# Fitting a minibinder to UPF0102 protein AB201_00190

How can a small protein cover nonpolar side chains while satisfying the charges and backbone groups scattered among them? This site on the target, UPF0102 protein AB201_00190, poses that problem across helices, strands and loops.

Target sequence: MYNKNFFKEPTEKQKIGQIGEDSACKWLEKEGYRVIERNYLKKWGEIDIVATKGNKIHFIEVKSVSRNLSDVTHVTSVAEQSSLMGRQSEGDYRAEDNMHPWKLKRLGRAVQSYFLDRNVSDETDWQFDIVTVHIDMSKRLSRVFFIPDIVL

Starting binder, 87 residues: SVRESFIRELRRLAREYPEASDVFEKAIRGAEAYSDEDFALIFDSQFEALYINVMAFERRSRRRRGRRPRTLVMHVDENDNVRLELQ

A model of the two together, with the target as the first chain:
Amino acid sequence: MYNKNFFKEPTEKQKIGQIGEDSACKWLEKEGYRVIERNYLKKWGEIDIVATKGNKIHFIEVKSVSRNLSDVTHVTSVAEQSSLMGRQSEGDYRAEDNMHPWKLKRLGRAVQSYFLDRNVSDETDWQFDIVTVHIDMSKRLSRVFFIPDIVL
Amino acid sequence: SVRESFIRELRRLAREYPEASDVFEKAIRGAEAYSDEDFALIFDSQFEALYINVMAFERRSRRRRGRRPRTLVMHVDENDNVRLELQ
Repeated sequence: MYNKNFFKEPTEKQKIGQIGEDSACKWLEKEGYRVIERNYLKKWGEIDIVATKGNKIHFIEVKSVSRNLSDVTHVTSVAEQSSLMGRQSEGDYRAEDNMHPWKLKRLGRAVQSYFLDRNVSDETDWQFDIVTVHIDMSKRLSRVFFIPDIVL
Repeated sequence: SVRESFIRELRRLAREYPEASDVFEKAIRGAEAYSDEDFALIFDSQFEALYINVMAFERRSRRRRGRRPRTLVMHVDENDNVRLELQ
């Protein structure tokens, strides 16, 4: 049985994700990181970007957000940002609604798998980071935000 | 601003829970790296990072003492006033 997604053109969401990942890699290299691997995928989890800076390995998750960048100059309300995340609770923000506990476990498993698969010494320093990329598809603009050092 | 309100709540939590002050101080430095406008754009990601780090700390410290980990809860009102609770 063949995976029918094997022959599909990318969706708009897939295009946004690819632009976000490409933008993240360019930003990282400009900031002195060396990108060594992309899209490390295992059954248990995935790592979007693996990069090095100095003697440290950075495991990076890329979050791509499509938005109109020209509309952010005057007012930025958290309520407006929450609607982009699909939140329903008025005034309330619970982390459980945005973070699934098993996702953290899958990320940890993926990092452990990477060390084994690539024979990385367990003495190697590492950290997990998030890169958020805001993309305006119509203006072909992106902004990169770096949120470092997430303890898994 | 939502950034200033977030930082104020983190400072309060660092004083109230000195055993976890390093976690809250890291989040303060993360928020201070951005302008008010830029922070508002990435507020959800900033809270996500804080949540992960708090929960990691809680599970390690509370499990060793045989206590259930607390959870971090955030409330943001229509005026961008932030309240953080560790419960």

Nothing here is measured: the structures and all effects on binding are computed. Each round alters the working design, the best so far, and is judged against it.

## I to M at position 52, R to F at position 59

What do methionine and phenylalanine do for the binder's third helix?

Prediction: The pair is predicted to strengthen binding and is kept. M52 retains isoleucine's contacts with target L104 and I150, though not M99. F59 rests against target P101, where arginine has no lasting partner. The added nonpolar contact may help, but neither change is tested alone.

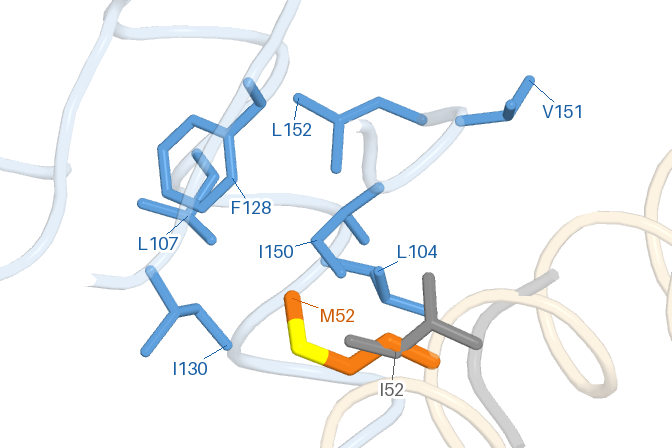
I to M at position 52 near target L104 and I150, with the old side chain gray, the new one orange and target residues blue. Here and below, any dashes link polar atoms that lie close in one sampled model; a bond that most other predictions lack is treated as absent in the text.

## S to V at position 45

Is valine or serine the better fit on this turn of the third helix?

Prediction: Valine outperforms serine in silico and is carried forward. A hydrogen bond to target T132 gives way to packing against target K63, I130 and I147. Covering this largely nonpolar patch is probably worth more than the hydroxyl's bond.

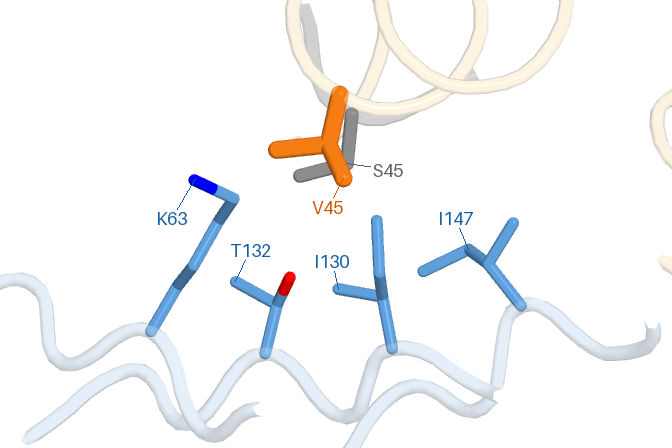
S to V at position 45, with target K63, I130, T132 and I147.

## I to L at position 42, D to F at position 80

What follows from leucine in the third helix and phenylalanine in the second strand?

Prediction: Expected affinity falls sharply, and both are discarded. L42 keeps target F145 and adds T132. F80 meets target S82 and M85 but cannot make aspartate's hydrogen bond to the target V78 backbone. Binder V2 and F43 also leave that valine, suggesting that a whole cluster is disturbed.

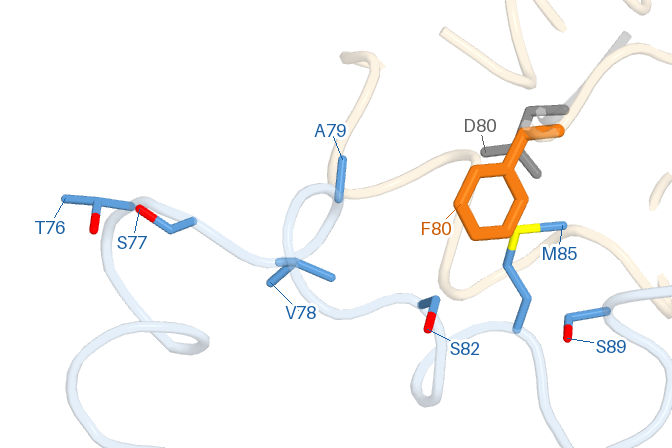
D to F at position 80, with target V78, S82 and M85.

## F to L at position 43, F to R at position 59

How does the third helix fare when these rings become leucine and the original arginine?

Prediction: Modelled binding strengthens, so both join the working design. L43 lies against target V78, as phenylalanine does. R59 trades contact with target P101 for a hydrogen bond to the target L152 backbone. The ring at 59 thus appears dispensable.

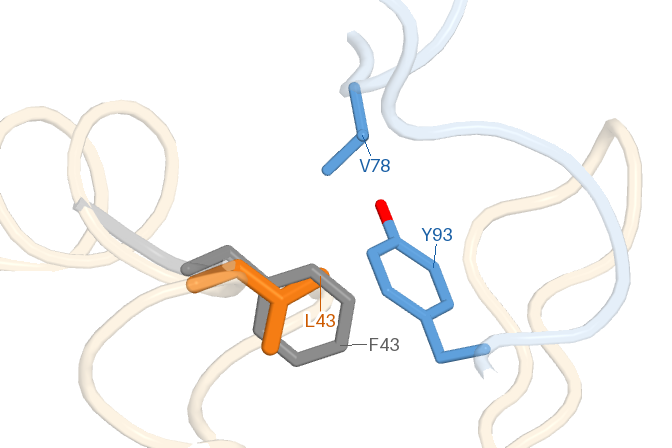
F to L at position 43, with target V78 and Y93.

## E to D at position 37, D to N at position 44

What if one third-helix acid shortens and another becomes an amide?

Prediction: This variant underperforms in silico and is dropped. D37 loses a glancing contact with target T73. Neutral N44 lies against target Y93 in place of a salt bridge to target R87, a plausible source of the cost.

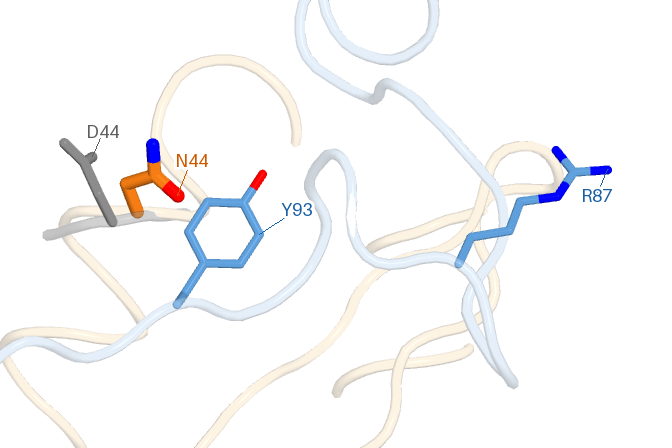
D to N at position 44, with target R87 and Y93.

## L to E at position 41, V to L at position 45

How do glutamate and leucine fare on neighbouring helical turns?

Prediction: They are predicted to weaken binding greatly, and neither stays. E41 contacts target V72, replacing leucine's light touches around target H134 and F145. L45 keeps target T132 but loses I147. Charge beside a nonpolar group, a poorer shape at 45, or both could be responsible.

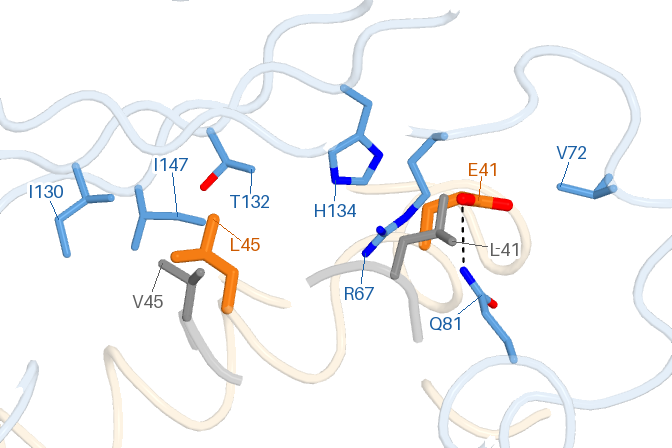
L to E at position 41 and V to L at position 45, with target V72, T132 and I147.

## N to Y at position 53

What happens when a small third-helix amide becomes an aromatic ring?

Prediction: Tyrosine is expected to reduce affinity substantially, so asparagine remains. The ring lies on target I150 and V151, but the hydrogen bond to the V151 backbone disappears, as does binder A49's contact with I150. The new packing apparently cannot repay those losses.

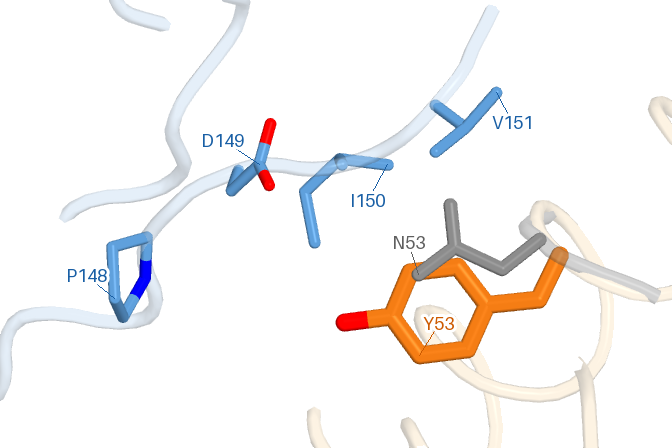
N to Y at position 53, with target I150 and V151.

## A to N at position 40, R to Y at position 59

What do asparagine and tyrosine bring, far apart on the third helix?

Prediction: Computed binding weakens, and the working design stands. N40 sits more firmly against target Q81 than alanine does, while Y59 gives up the bond to the target L152 backbone without a replacement. Binder V76 also loses its backbone pairing with target G91.

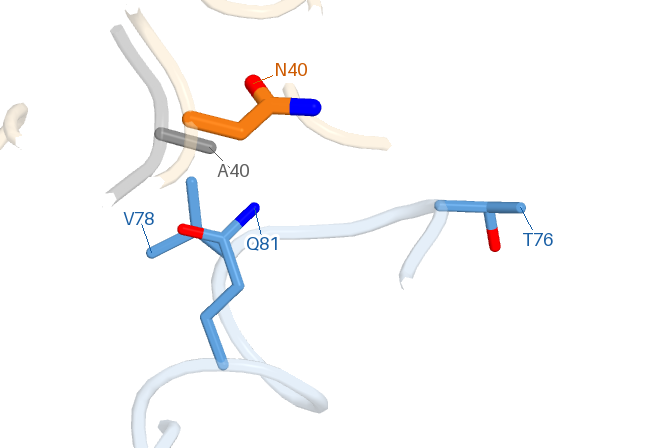
A to N at position 40, with target T76, V78 and Q81.

## L to Y at position 41, D to A at position 80

Where does the balance fall with tyrosine on the helix and alanine on the strand?

Prediction: The combination underperforms in silico and is set aside. Y41 turns light contact into packing on target R67, L84 and H134. A80 loses the hydrogen bond to the target V78 backbone, and binder V2 and L43 leave that residue. The parallel with F80 suggests that aspartate organizes this corner.

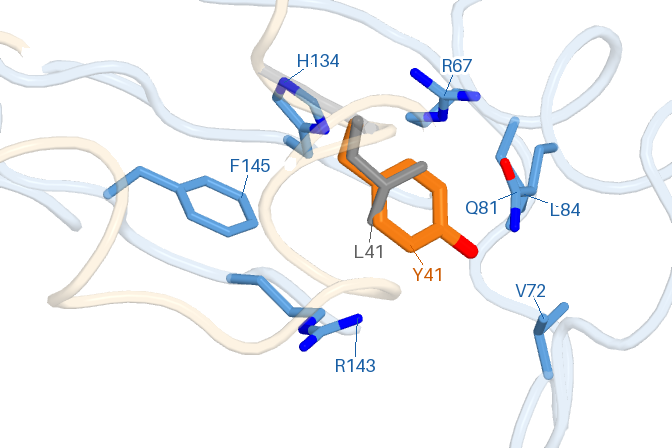
L to Y at position 41, with target R67, L84 and H134.

## V to S at position 45, H to S at position 75

What does a round with serine in both the third helix and first strand yield?

Prediction: Binding is predicted to weaken markedly, so neither is adopted. S45 regains its hydrogen bond to target T132 but leaves I147, undoing the earlier favorable change. S75 only brushes target D92, and target G91 loses both histidine's contact and its backbone pairing with binder V76.

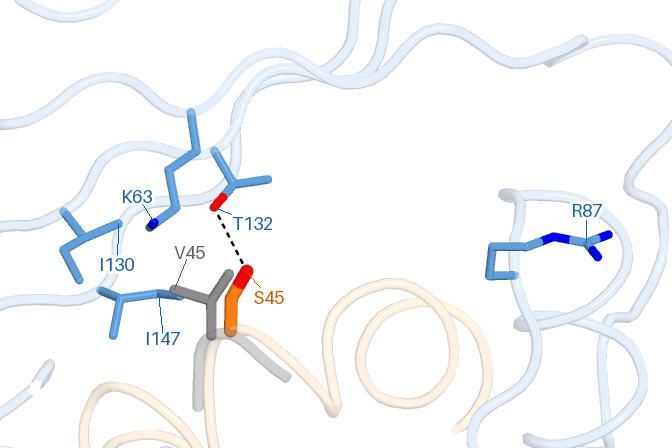
V to S at position 45, with target T132 and I147.

## K to T at position 26, N to H at position 53

How does threonine in the second helix combine with histidine in the third?

Prediction: A large drop in expected affinity rules the pair out. H53 preserves the bond to the target V151 backbone and adds one to the D149 backbone, along with packing. T26, however, loses lysine's salt bridge and hydrogen bond to target D149, which may outweigh those gains.

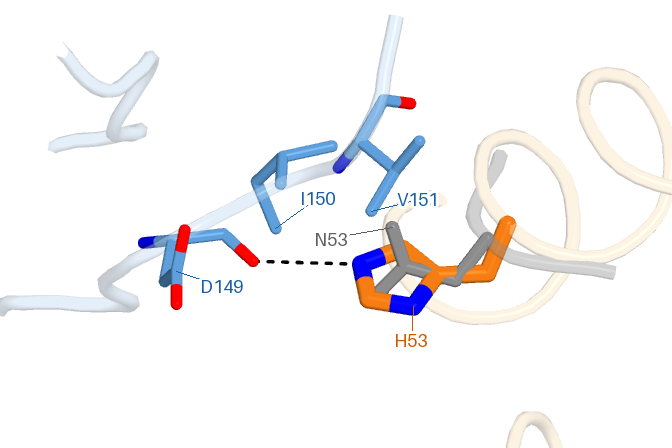
N to H at position 53, with target D149, I150 and V151.

## L to Y at position 41, F to M at position 47

What if the third helix gains a tyrosine and exchanges phenylalanine for methionine?

Prediction: The result underperforms badly in silico and is not kept. Y41 presses on target R67 and Q81, which leucine only grazes. M47 merely skims target Y93, so the loss of phenylalanine's aromatic packing there is a possible cause.

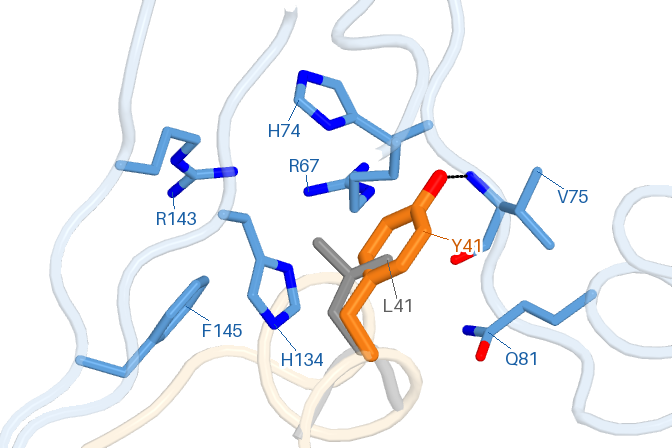
L to Y at position 41, with target R67, Q81 and H134.

## D to L at position 44, Y to R at position 51

How does the third helix respond to leucine replacing an acid and arginine replacing a ring?

Prediction: Modelled binding is much weaker, and both are rejected. L44 contacts target Q81, S82, M85 and Y93 but forfeits the salt bridge to R87. R51 keeps target A95 and swaps packing on M99 for a bond to its backbone. Binder V2 and L43 leave target V78, so new contacts come at the price of established ones.

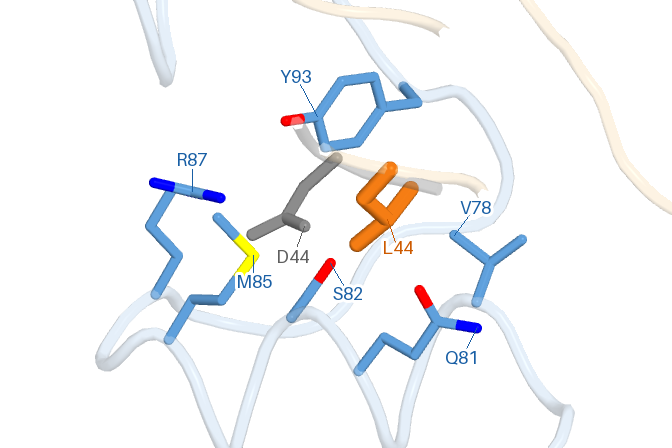
D to L at position 44, with target Q81, M85, R87 and Y93.

## K to Y at position 26, M to L at position 52

What comes of tyrosine in the second helix and leucine in the third?

Prediction: Together they are expected to reduce affinity greatly, and neither is retained. Y26 bonds to the target P148 backbone instead of pairing with D149. L52 keeps target L104 and I150 while exchanging M99 for K103. As with T26, the missing salt bridge is a suspect, although binder R59 and V76 also lose hydrogen bonds.

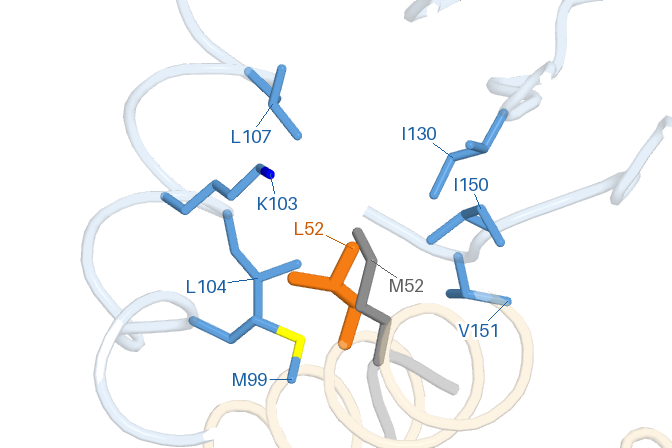
M to L at position 52, with target M99, K103, L104 and I150.

## Y to A at position 34, Y to F at position 51

What is the effect of trimming a loop tyrosine to alanine and a helical one to phenylalanine?

Prediction: Computed affinity falls steeply, leaving the working design unchanged. A34 loses both the packing on target F145 and the hydrogen bond to the target F146 backbone. F51 holds target A95 but releases M99. The loop's complete loss of contact may be the larger cost.

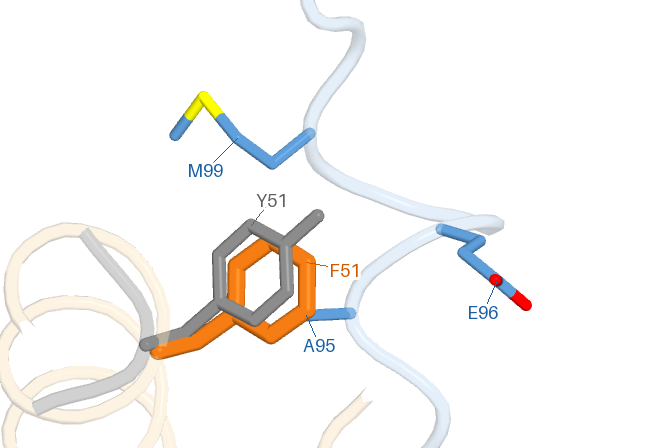
Y to F at position 51, with target A95, E96 and M99.

## Y to A at position 51, E to H at position 78

What about alanine at that helical position, with histidine replacing a loop glutamate?

Prediction: These changes are expected to enhance affinity, and both are adopted. A51 keeps target A95 without reaching M99, while binder M55 gains target P101 and L104. H78 forms a backbone hydrogen bond with target E90, where glutamate has no stable contact. Less bulk may let the helix settle, and removing an acid may ease repulsion, but this round cannot separate the effects.

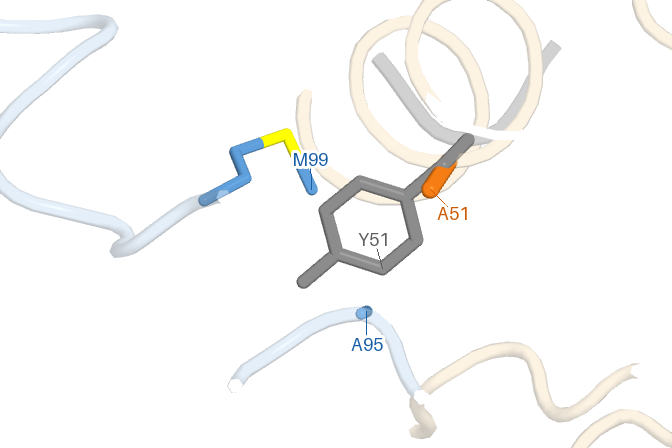
Y to A at position 51, with target A95 and M99.

## A to M at position 49, H to K at position 75

How do methionine in the third helix and lysine in the first strand fare?

Prediction: They underperform by a wide margin in silico and are dropped. M49 packs against target I147 and P148, where alanine lightly touches I147 and I150. K75 contacts target D92 without histidine's hydrogen bond and leaves G91. Binder Y34 also loses target F145, perhaps because added bulk shifts the fit.

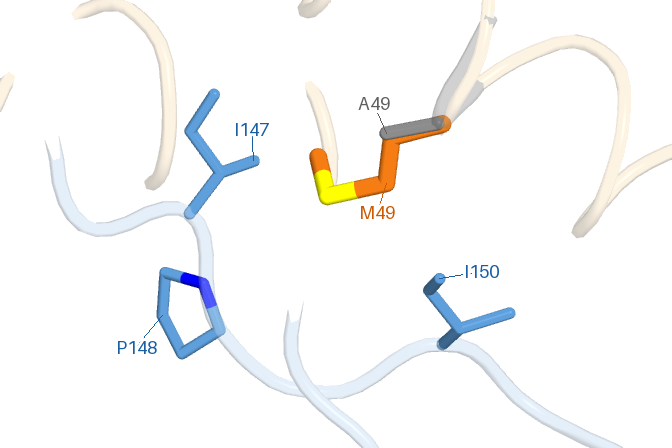
A to M at position 49, with target I147, P148 and I150.

## L to K at position 72

What happens when a first-strand leucine becomes lysine?

Prediction: Lysine is predicted to weaken binding severely, so leucine stays. L72 pairs backbone to backbone with target A95. The variant cannot be placed reliably on the target, so contacts do not explain this result.

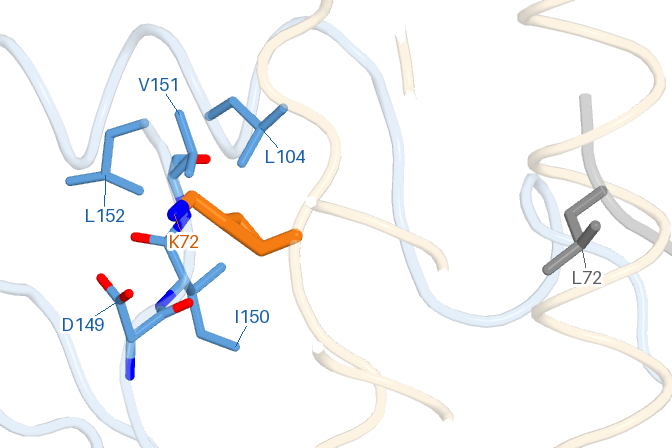
L to K at position 72, overlaid on the working design's pose, with target L104, I150 and V151.

## The resulting design

The best design overall far outperforms the start in silico, and its interface is predicted with confidence. It carries L43, V45, A51, M52 and H78, with arginine restored at 59.

Final sequence: SVRESFIRELRRLAREYPEASDVFEKAIRGAEAYSDEDFALILDVQFEALAMNVMAFERRSRRRRGRRPRTLVMHVDHNDNVRLELQ

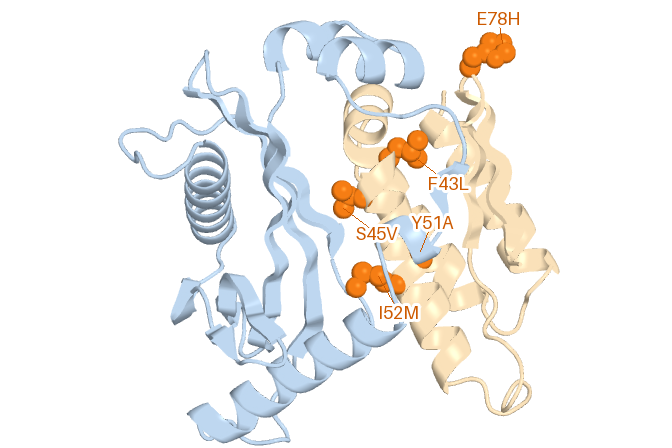
The final complex, with the target pale blue, the binder pale orange and side chains that differ from the start as orange spheres.

## What this target wants from a binder

The predictions favor a third helix with nonpolar side chains sized to the surface. The clearest case is compact V45 against target T132 and I147. With support only from paired changes, they also favor L43 on target V78, aromatic F47 on target Y93, small A51 on target A95 and flexible M52 on target L104 and I150.

Around that helix, they favor specific polar partners: binder K26 for target D149, and binder Y34, N53 and D80 for the backbones of target F146, V151 and V78, respectively. Binder D38 and E48, never varied, form salt bridges with target R143 and K63. Binder L72, M74 and V76 pair along the target backbone at A95, Y93 and G91, with binder H75 and H78 adding hydrogen bonds nearby.

The predictions argue against tyrosine at 53 and lysine at 72 and, less directly, against removing binder K26, Y34, D44 or D80. Extra packing repeatedly fails to raise predicted affinity when existing salt bridges or bonds to the target backbone are lost along the way.